Designing a Minibinder for an Antibiotic Biosynthesis Monooxygenase

A methionine offers its long, flexible, nonpolar side chain from a helix of our target, an antibiotic biosynthesis monooxygenase from Alphaproteobacteria. The site around it spans helices, strands and loops, and an 85-residue minibinder lies across it using its first and third helices. All structures and effects described here come from computation, not from experiment.

Target sequence: MTHMGLFVRLDAKPGKEAALEKFLKDALPLAQAETGTPVWYAVKFGPSSFAIFDAFQNDGDRTAHLNGPIAAALMQNADELLATPPVIERWDVLAVK

Starting binder: MSTKELKKLVIILFQIVSELLQLLAKPGTSKKISEKLFKLAKIIIKIIKKIDKKKLPPLARQYYETKLEINKEDIEKIYEEKLKQ

Each step makes one substitution in the parent, the best design so far. A variant replaces the parent only if it is predicted to bind better.

Step 1. K7L changes the binder's Lys7, in helix 1, which hydrogen bonds to the backbone of the target's Gln76. The variant's predicted affinity sinks far below the parent's. No reliable bound arrangement emerges, so there are no new contacts to read. Leucine cannot donate a side-chain hydrogen bond, which may be part of the cost.

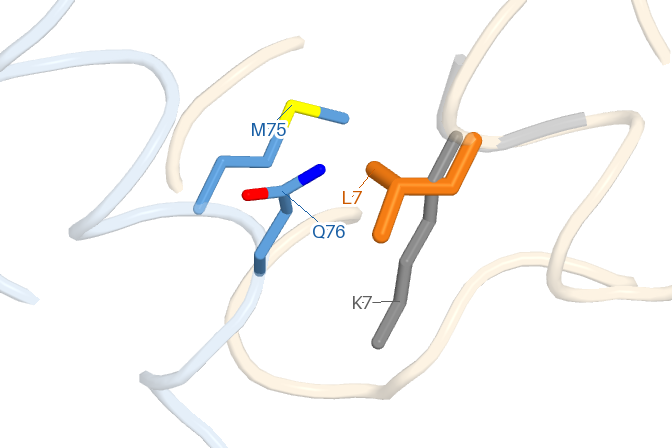
K7L near the target's Met75 and Gln76, with the variant laid onto the parent's pose; in the close-ups the old side chain is gray, the new one orange and the target's residues blue. Dashes in these pictures mark polar contacts in a single prediction; the description keeps to bonds found in a majority of the models.

Step 2. L59E alters helix 3, where the binder's Leu59 rests against the target's Ala78, Asp79, Leu82, Thr84 and Pro85, with a backbone hydrogen bond to Asp79. Modelled binding is sharply reduced. Again the complex cannot be placed with confidence. A carboxylate probably suits neither this largely nonpolar patch nor its acidic neighbour.

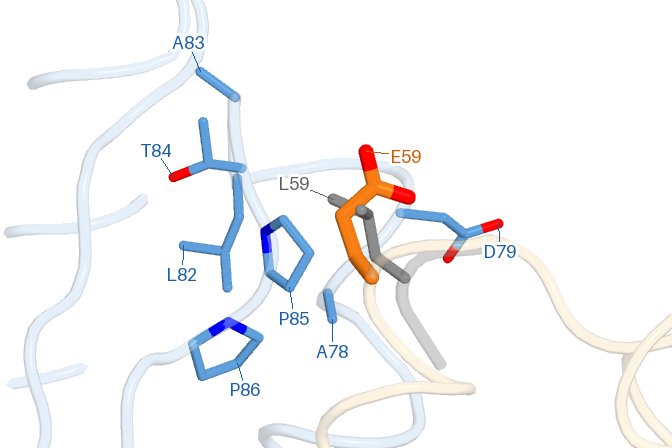
L59E with the target's Ala78, Asp79, Leu82 and Pro85.

Step 3. D74Y replaces the binder's Asp74, in helix 3, which forms a salt bridge with the target's Arg90 and a hydrogen bond with Thr63, but lies close to the like charge of Asp59. The computed effect on binding is a reduction. Tyrosine leans on the target's Asp59, Gly60 and Thr63, both polar links disappear, and the binder's Phe14, Ser18 and Leu21 each lose a contact. The bulky ring may disturb the seating of helix 1.

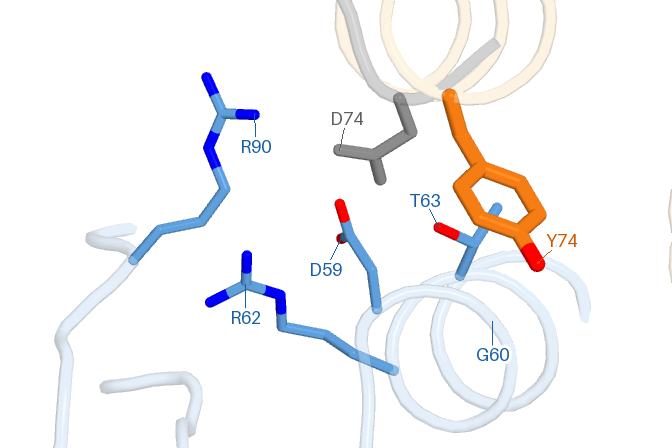
D74Y with the target's Asp59, Gly60, Thr63 and Arg90.

Step 4. D74T puts a smaller side chain in place of the same aspartate, between the target's Asp59, Thr63 and Arg90. Engineered into the parent, it is predicted to tighten binding, and it is carried forward. Threonine sits against Asp59, while the binder's Ser18 gains hydrogen bonds to the target's Asn67 and the backbone of Thr63. Relief of charge repulsion seems to outweigh the lost salt bridge. Tyrosine also removes the charge, so compactness probably matters too.

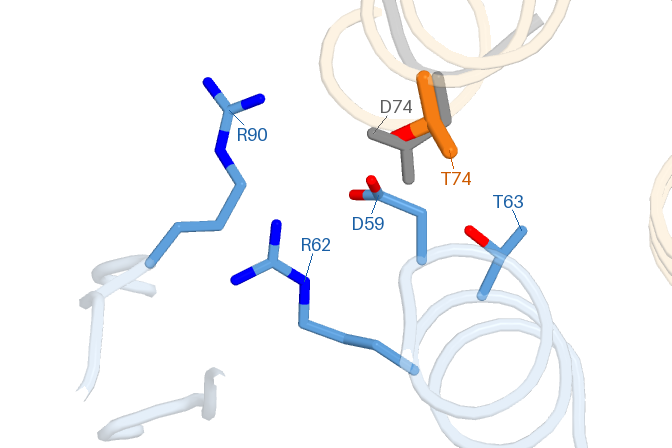
D74T with the target's Asp59, Thr63 and Arg90.

Step 5. I70Q changes the binder's Ile70, in helix 3, which touches the target's Leu66 and Arg90. Relative to the parent, the variant is expected to be a much poorer binder. Glutamine contacts the target's Ile88 and Arg90 and hydrogen bonds to the Ile88 backbone, but leaves Leu66. The new bond apparently cannot repay the lost hydrophobic packing.

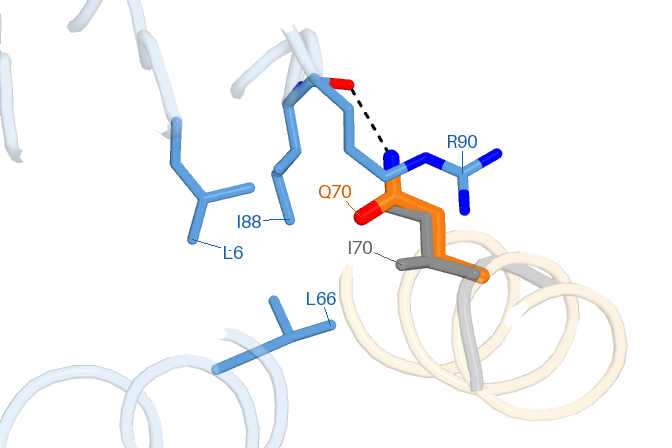
I70Q with the target's Leu66, Ile88 and Arg90.

Step 6. L21E concerns the binder's Leu21, in helix 1, which lies against the target's Thr63. The predicted verdict is a loss. Glutamate keeps that contact and adds a hydrogen bond, so the contacts alone do not explain the result. One possibility is that stripping water from a carboxylate costs more than the bond returns.

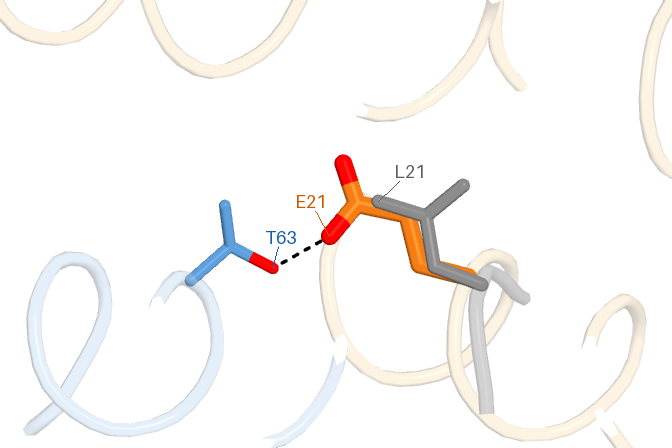
L21E with the target's Thr63.

Step 7. E81Q neutralises the binder's Glu81, late in helix 3 and near the negative charge of the target's Asp59. The variant's computed affinity stays about level with the parent's, and the parent is kept. Glutamine only grazes Asp59. Repulsion at the rim, where water can screen it, probably costs little.

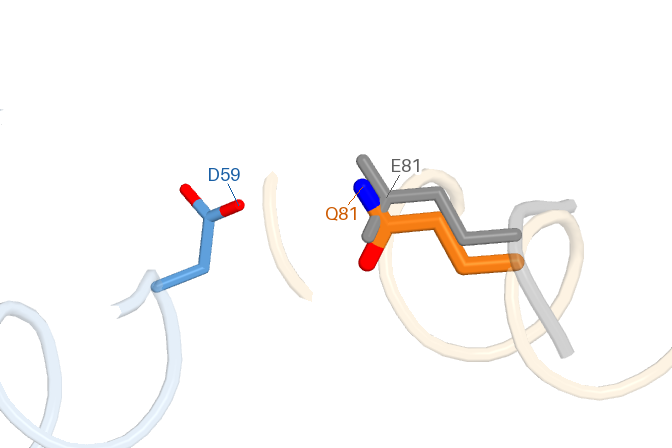
E81Q with the target's Asp59.

Step 8. A60M lengthens the binder's Ala60, in helix 3, which touches the target's Met75 and makes a backbone hydrogen bond to Asp79. Predicted binding is greatly improved, and this variant becomes the parent. Methionine reaches the target's Leu74, Met75, Ala78 and Pro86, probably filling a hydrophobic hollow that alanine leaves open. The gain comes even though the binder's residues 59 and 60 lose their backbone bonds to Asp79, and its Ser18 and Leu21 lose contacts with the target's Thr63.

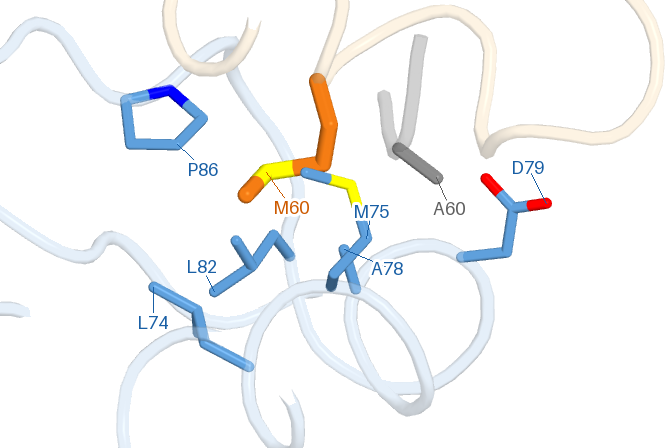
A60M with the target's Leu74, Met75, Ala78, Asp79 and Pro86.

Step 9. Y63M removes the ring of the binder's Tyr63, in helix 3, which lies against the target's Leu74, Met75, Pro86 and Ile88. The modelled effect on binding is a large reduction. Methionine keeps these partners except Ile88, and the binder's Met60 slips from the target's Ala78 and Pro86. A broad, rigid ring may both span the patch and support its neighbour.

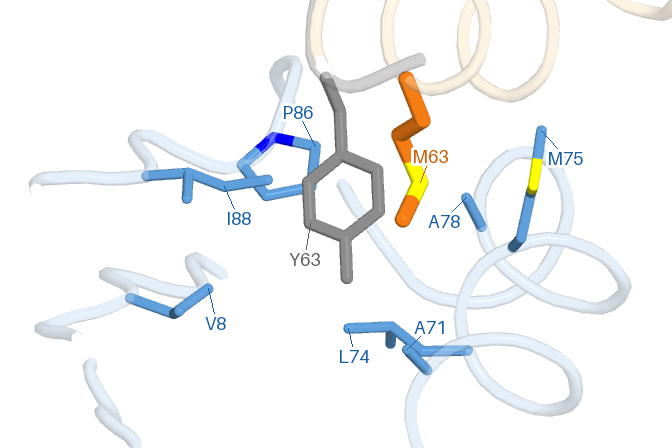
Y63M with the target's Leu74, Met75, Pro86 and Ile88.

Step 10. K67I replaces the binder's Lys67, in helix 3, which lies along the target's Leu66 and hydrogen bonds to its backbone. Built into the parent, the substitution is predicted to loosen binding. Isoleucine still touches Leu66 but cannot make the bond, and the binder's Met60 and Thr74 lose contacts. Lysine probably fits because it offers both a nonpolar stem and a donor at its tip.

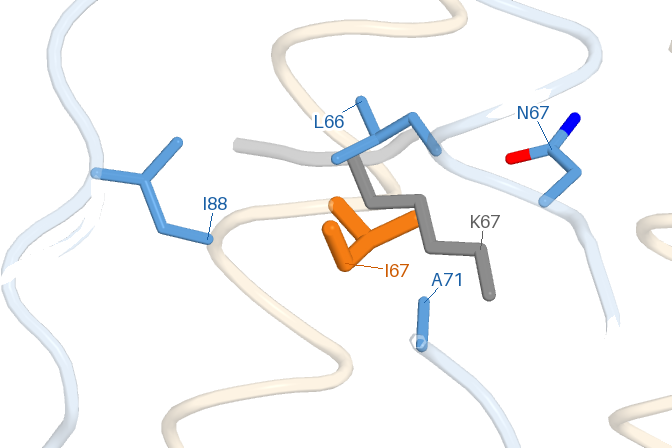
K67I with the target's Leu66 and Asn67.

Step 11. S18T adds a methyl group to the binder's Ser18, in helix 1, which touches the target's Ala64 and hydrogen bonds to Asn67. Compared with the parent, the variant is predicted to be a roughly equivalent binder, so serine stays. Threonine makes the same contacts, suggesting that either small hydroxyl side chain serves.

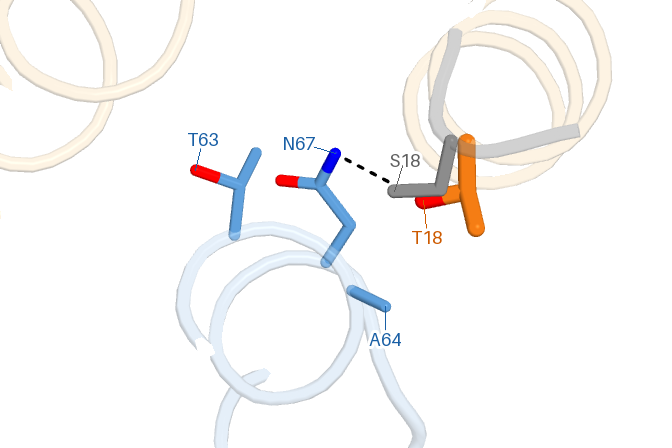
S18T with the target's Ala64 and Asn67.

Step 12. Y64F takes the hydroxyl from the binder's Tyr64, in helix 3, which rests on the target's Met75. The computed verdict is neutral, and the substitution is not kept. Phenylalanine rests on Met75 as well, so the ring appears to do the work.

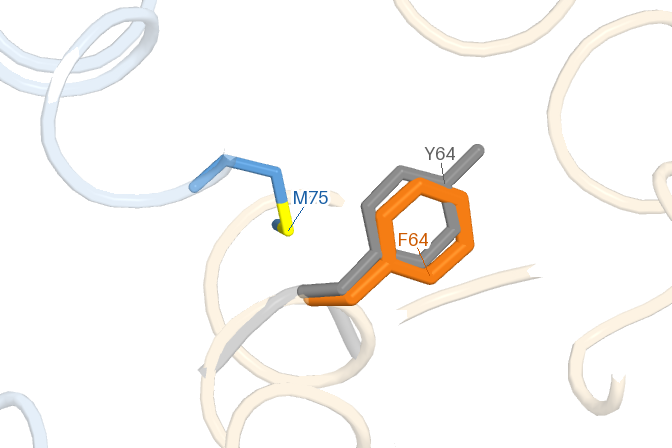
Y64F with the target's Met75.

Step 13. L59G removes the side chain of the binder's Leu59, which in this parent contacts the target's Leu82 and Pro85. The variant's modelled affinity falls well below the parent's. Glycine merely brushes Pro85, and the binder's Met60 loses the target's Ala78. Glycine can also weaken a helix, but taken with L59E, the result suggests a need for nonpolar bulk.

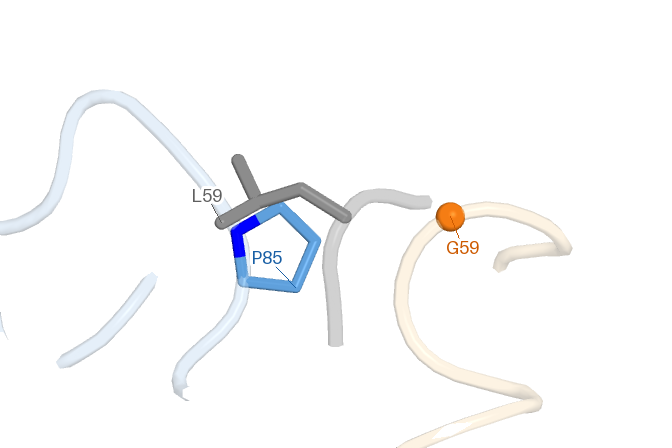
L59G with the target's Pro85, the old binder laid onto the new pose.

Step 14. M60Q exchanges the binder's Met60, nestled among the target's Leu74, Met75, Ala78 and Pro86, for a polar residue of similar length. Predicted binding is strongly reduced. Of those partners glutamine keeps only Met75, hydrogen bonding to its backbone, and the backbone bond to the target's Asp79 returns. Set beside alanine and methionine, this suggests that the hollow rewards length only when the side chain is hydrophobic.

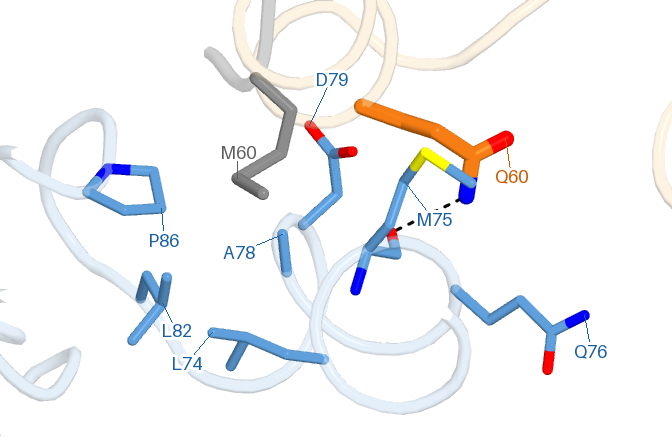
M60Q with the target's Leu74, Met75, Ala78, Asp79 and Pro86.

Step 15. E73R reverses the charge of the binder's Glu73, in helix 3, a salt-bridge partner of the target's Arg90. The expected effect on binding is a steep reduction. The model finds no dependable placement for the variant. The likely cause is that an attraction to Arg90 becomes a repulsion.

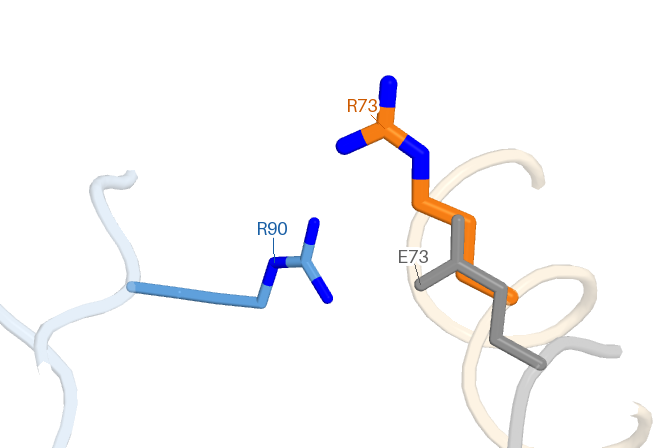
E73R with the target's Arg90.

Step 16. T66E changes the binder's Thr66, in helix 3, which sits against the target's Ile88. Introduced into the parent, it is predicted to loosen binding considerably. Glutamate touches the target's Val87 and Ile88 and hydrogen bonds to the Ile88 backbone, yet the binder's Met60 loses the target's Ala78 and Pro86. The longer side chain may shift the helix away from that hollow.

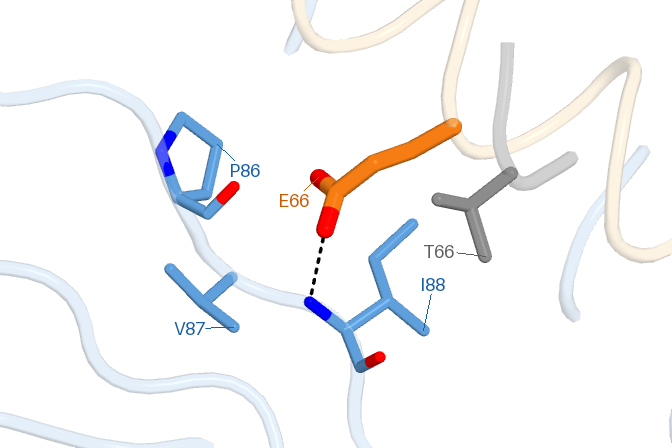
T66E with the target's Pro86, Val87 and Ile88.

Step 17. T66M gives the same threonine, beside the target's Ile88, a long but uncharged replacement. Relative to the parent, it makes a far weaker predicted binder. Methionine keeps the Ile88 contact, and the binder's Met60 again loses the target's Ala78 and Pro86. Since charged and nonpolar replacements both fare badly, length is the more likely problem.

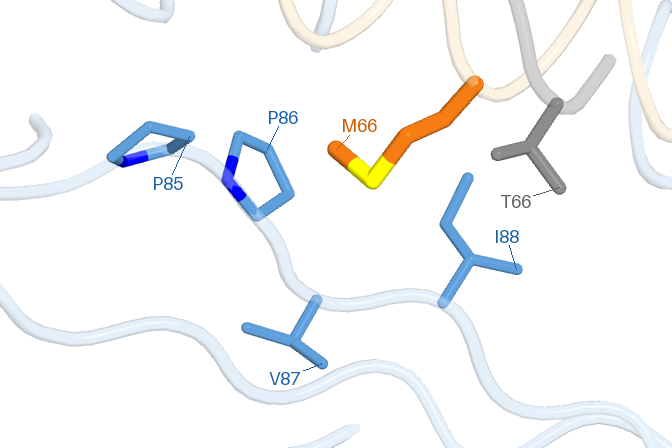
T66M with the target's Pro86, Val87 and Ile88.

Step 18. T74D restores the binder's original aspartate in place of Thr74, which now touches the target's Asp59 and Thr63 and hydrogen bonds to the latter. The predicted verdict is a large loss. Aspartate keeps that bond and regains the salt bridge to the target's Arg90, but again faces Asp59, while the binder's Ser18 loses its hydrogen bond to the target's Asn67. This mirrors step 4 and supports the inference that the repulsion outweighs the bridge.

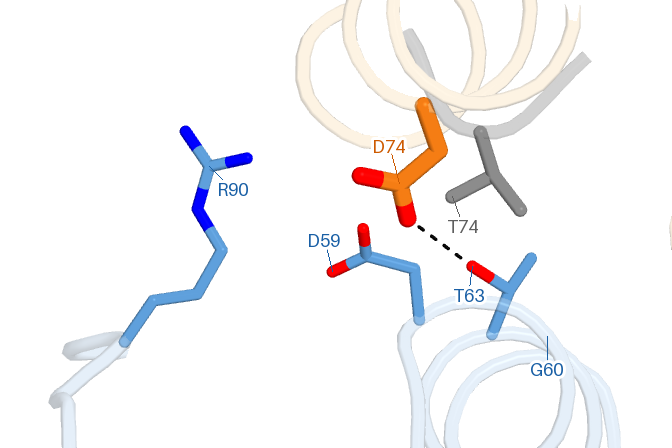
T74D with the target's Asp59, Thr63 and Arg90.

Step 19. Y63L puts a branched aliphatic residue in place of the binder's Tyr63, which spans the target's Leu74, Met75, Pro86 and Ile88. The variant's computed affinity drops below the parent's. Leucine reaches only Met75 and Pro86, and the binder's Met60 loses contacts as in step 9. Both replacements miss Ile88, which argues for the ring's reach, though the contacts do not explain why leucine costs less than methionine.

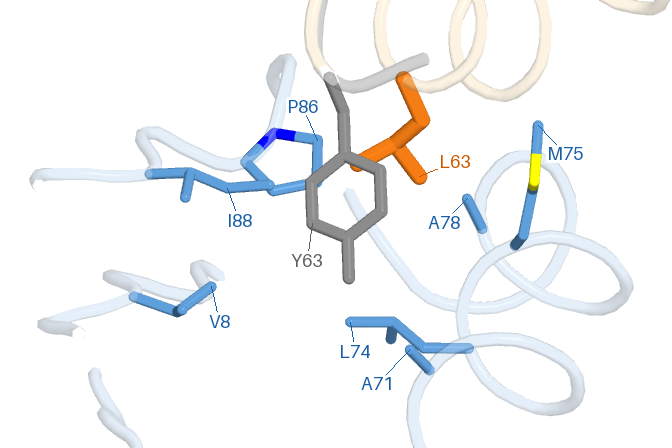
Y63L with the target's Leu74, Met75, Pro86 and Ile88.

The best design is the variant from step 8, which carries D74T and A60M. It is predicted to bind far better than the starting binder, and its interface is modelled with confidence.

Final binder: MSTKELKKLVIILFQIVSELLQLLAKPGTSKKISEKLFKLAKIIIKIIKKIDKKKLPPLMRQYYETKLEINKETIEKIYEEKLKQ

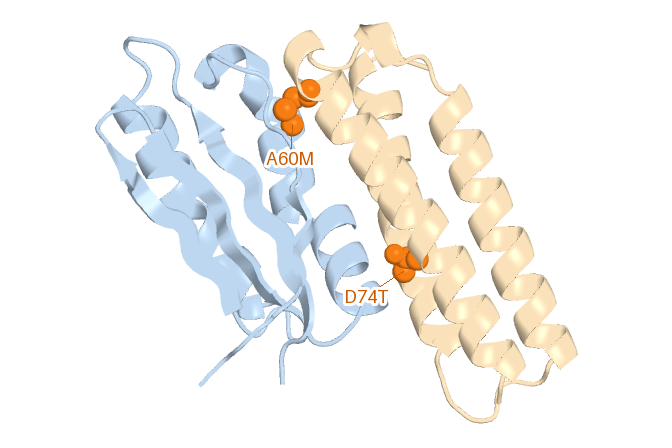
The whole final complex, with the target pale blue, the binder pale orange and the side chains that differ from the start as orange spheres.

What does this target want? The predictions favor an interface carried mainly by helix 3, with hydrophobic side chains covering the target's Leu74, Met75, Ala78, Leu82, Pro85, Pro86 and Ile88. On the binder, that means leucine at 59, methionine at 60, tyrosine at 63 and either tyrosine or phenylalanine at 64. Position 66 does best with compact threonine. Beside the target's Leu66, the favored residues are lysine at 67, to reach the backbone, and hydrophobic isoleucine at 70.

At the charged end of the site, the predictions favor an acid at binder position 73, facing the target's Arg90, and a small neutral residue at 74, facing its Asp59. In helix 1 they favor serine or threonine at 18, leucine over glutamate at 21, and lysine over leucine at 7, although that last comparison is made only in the starting binder.

They disfavor like charges close together within the interface, long side chains at 66, a bulky ring at 74 and the loss of side-chain bulk at 59 or 63. They also warn against trading nonpolar packing for a hydrogen bond: polar replacements at 21, 60 and 70 each gain one, and each is predicted to bind less well.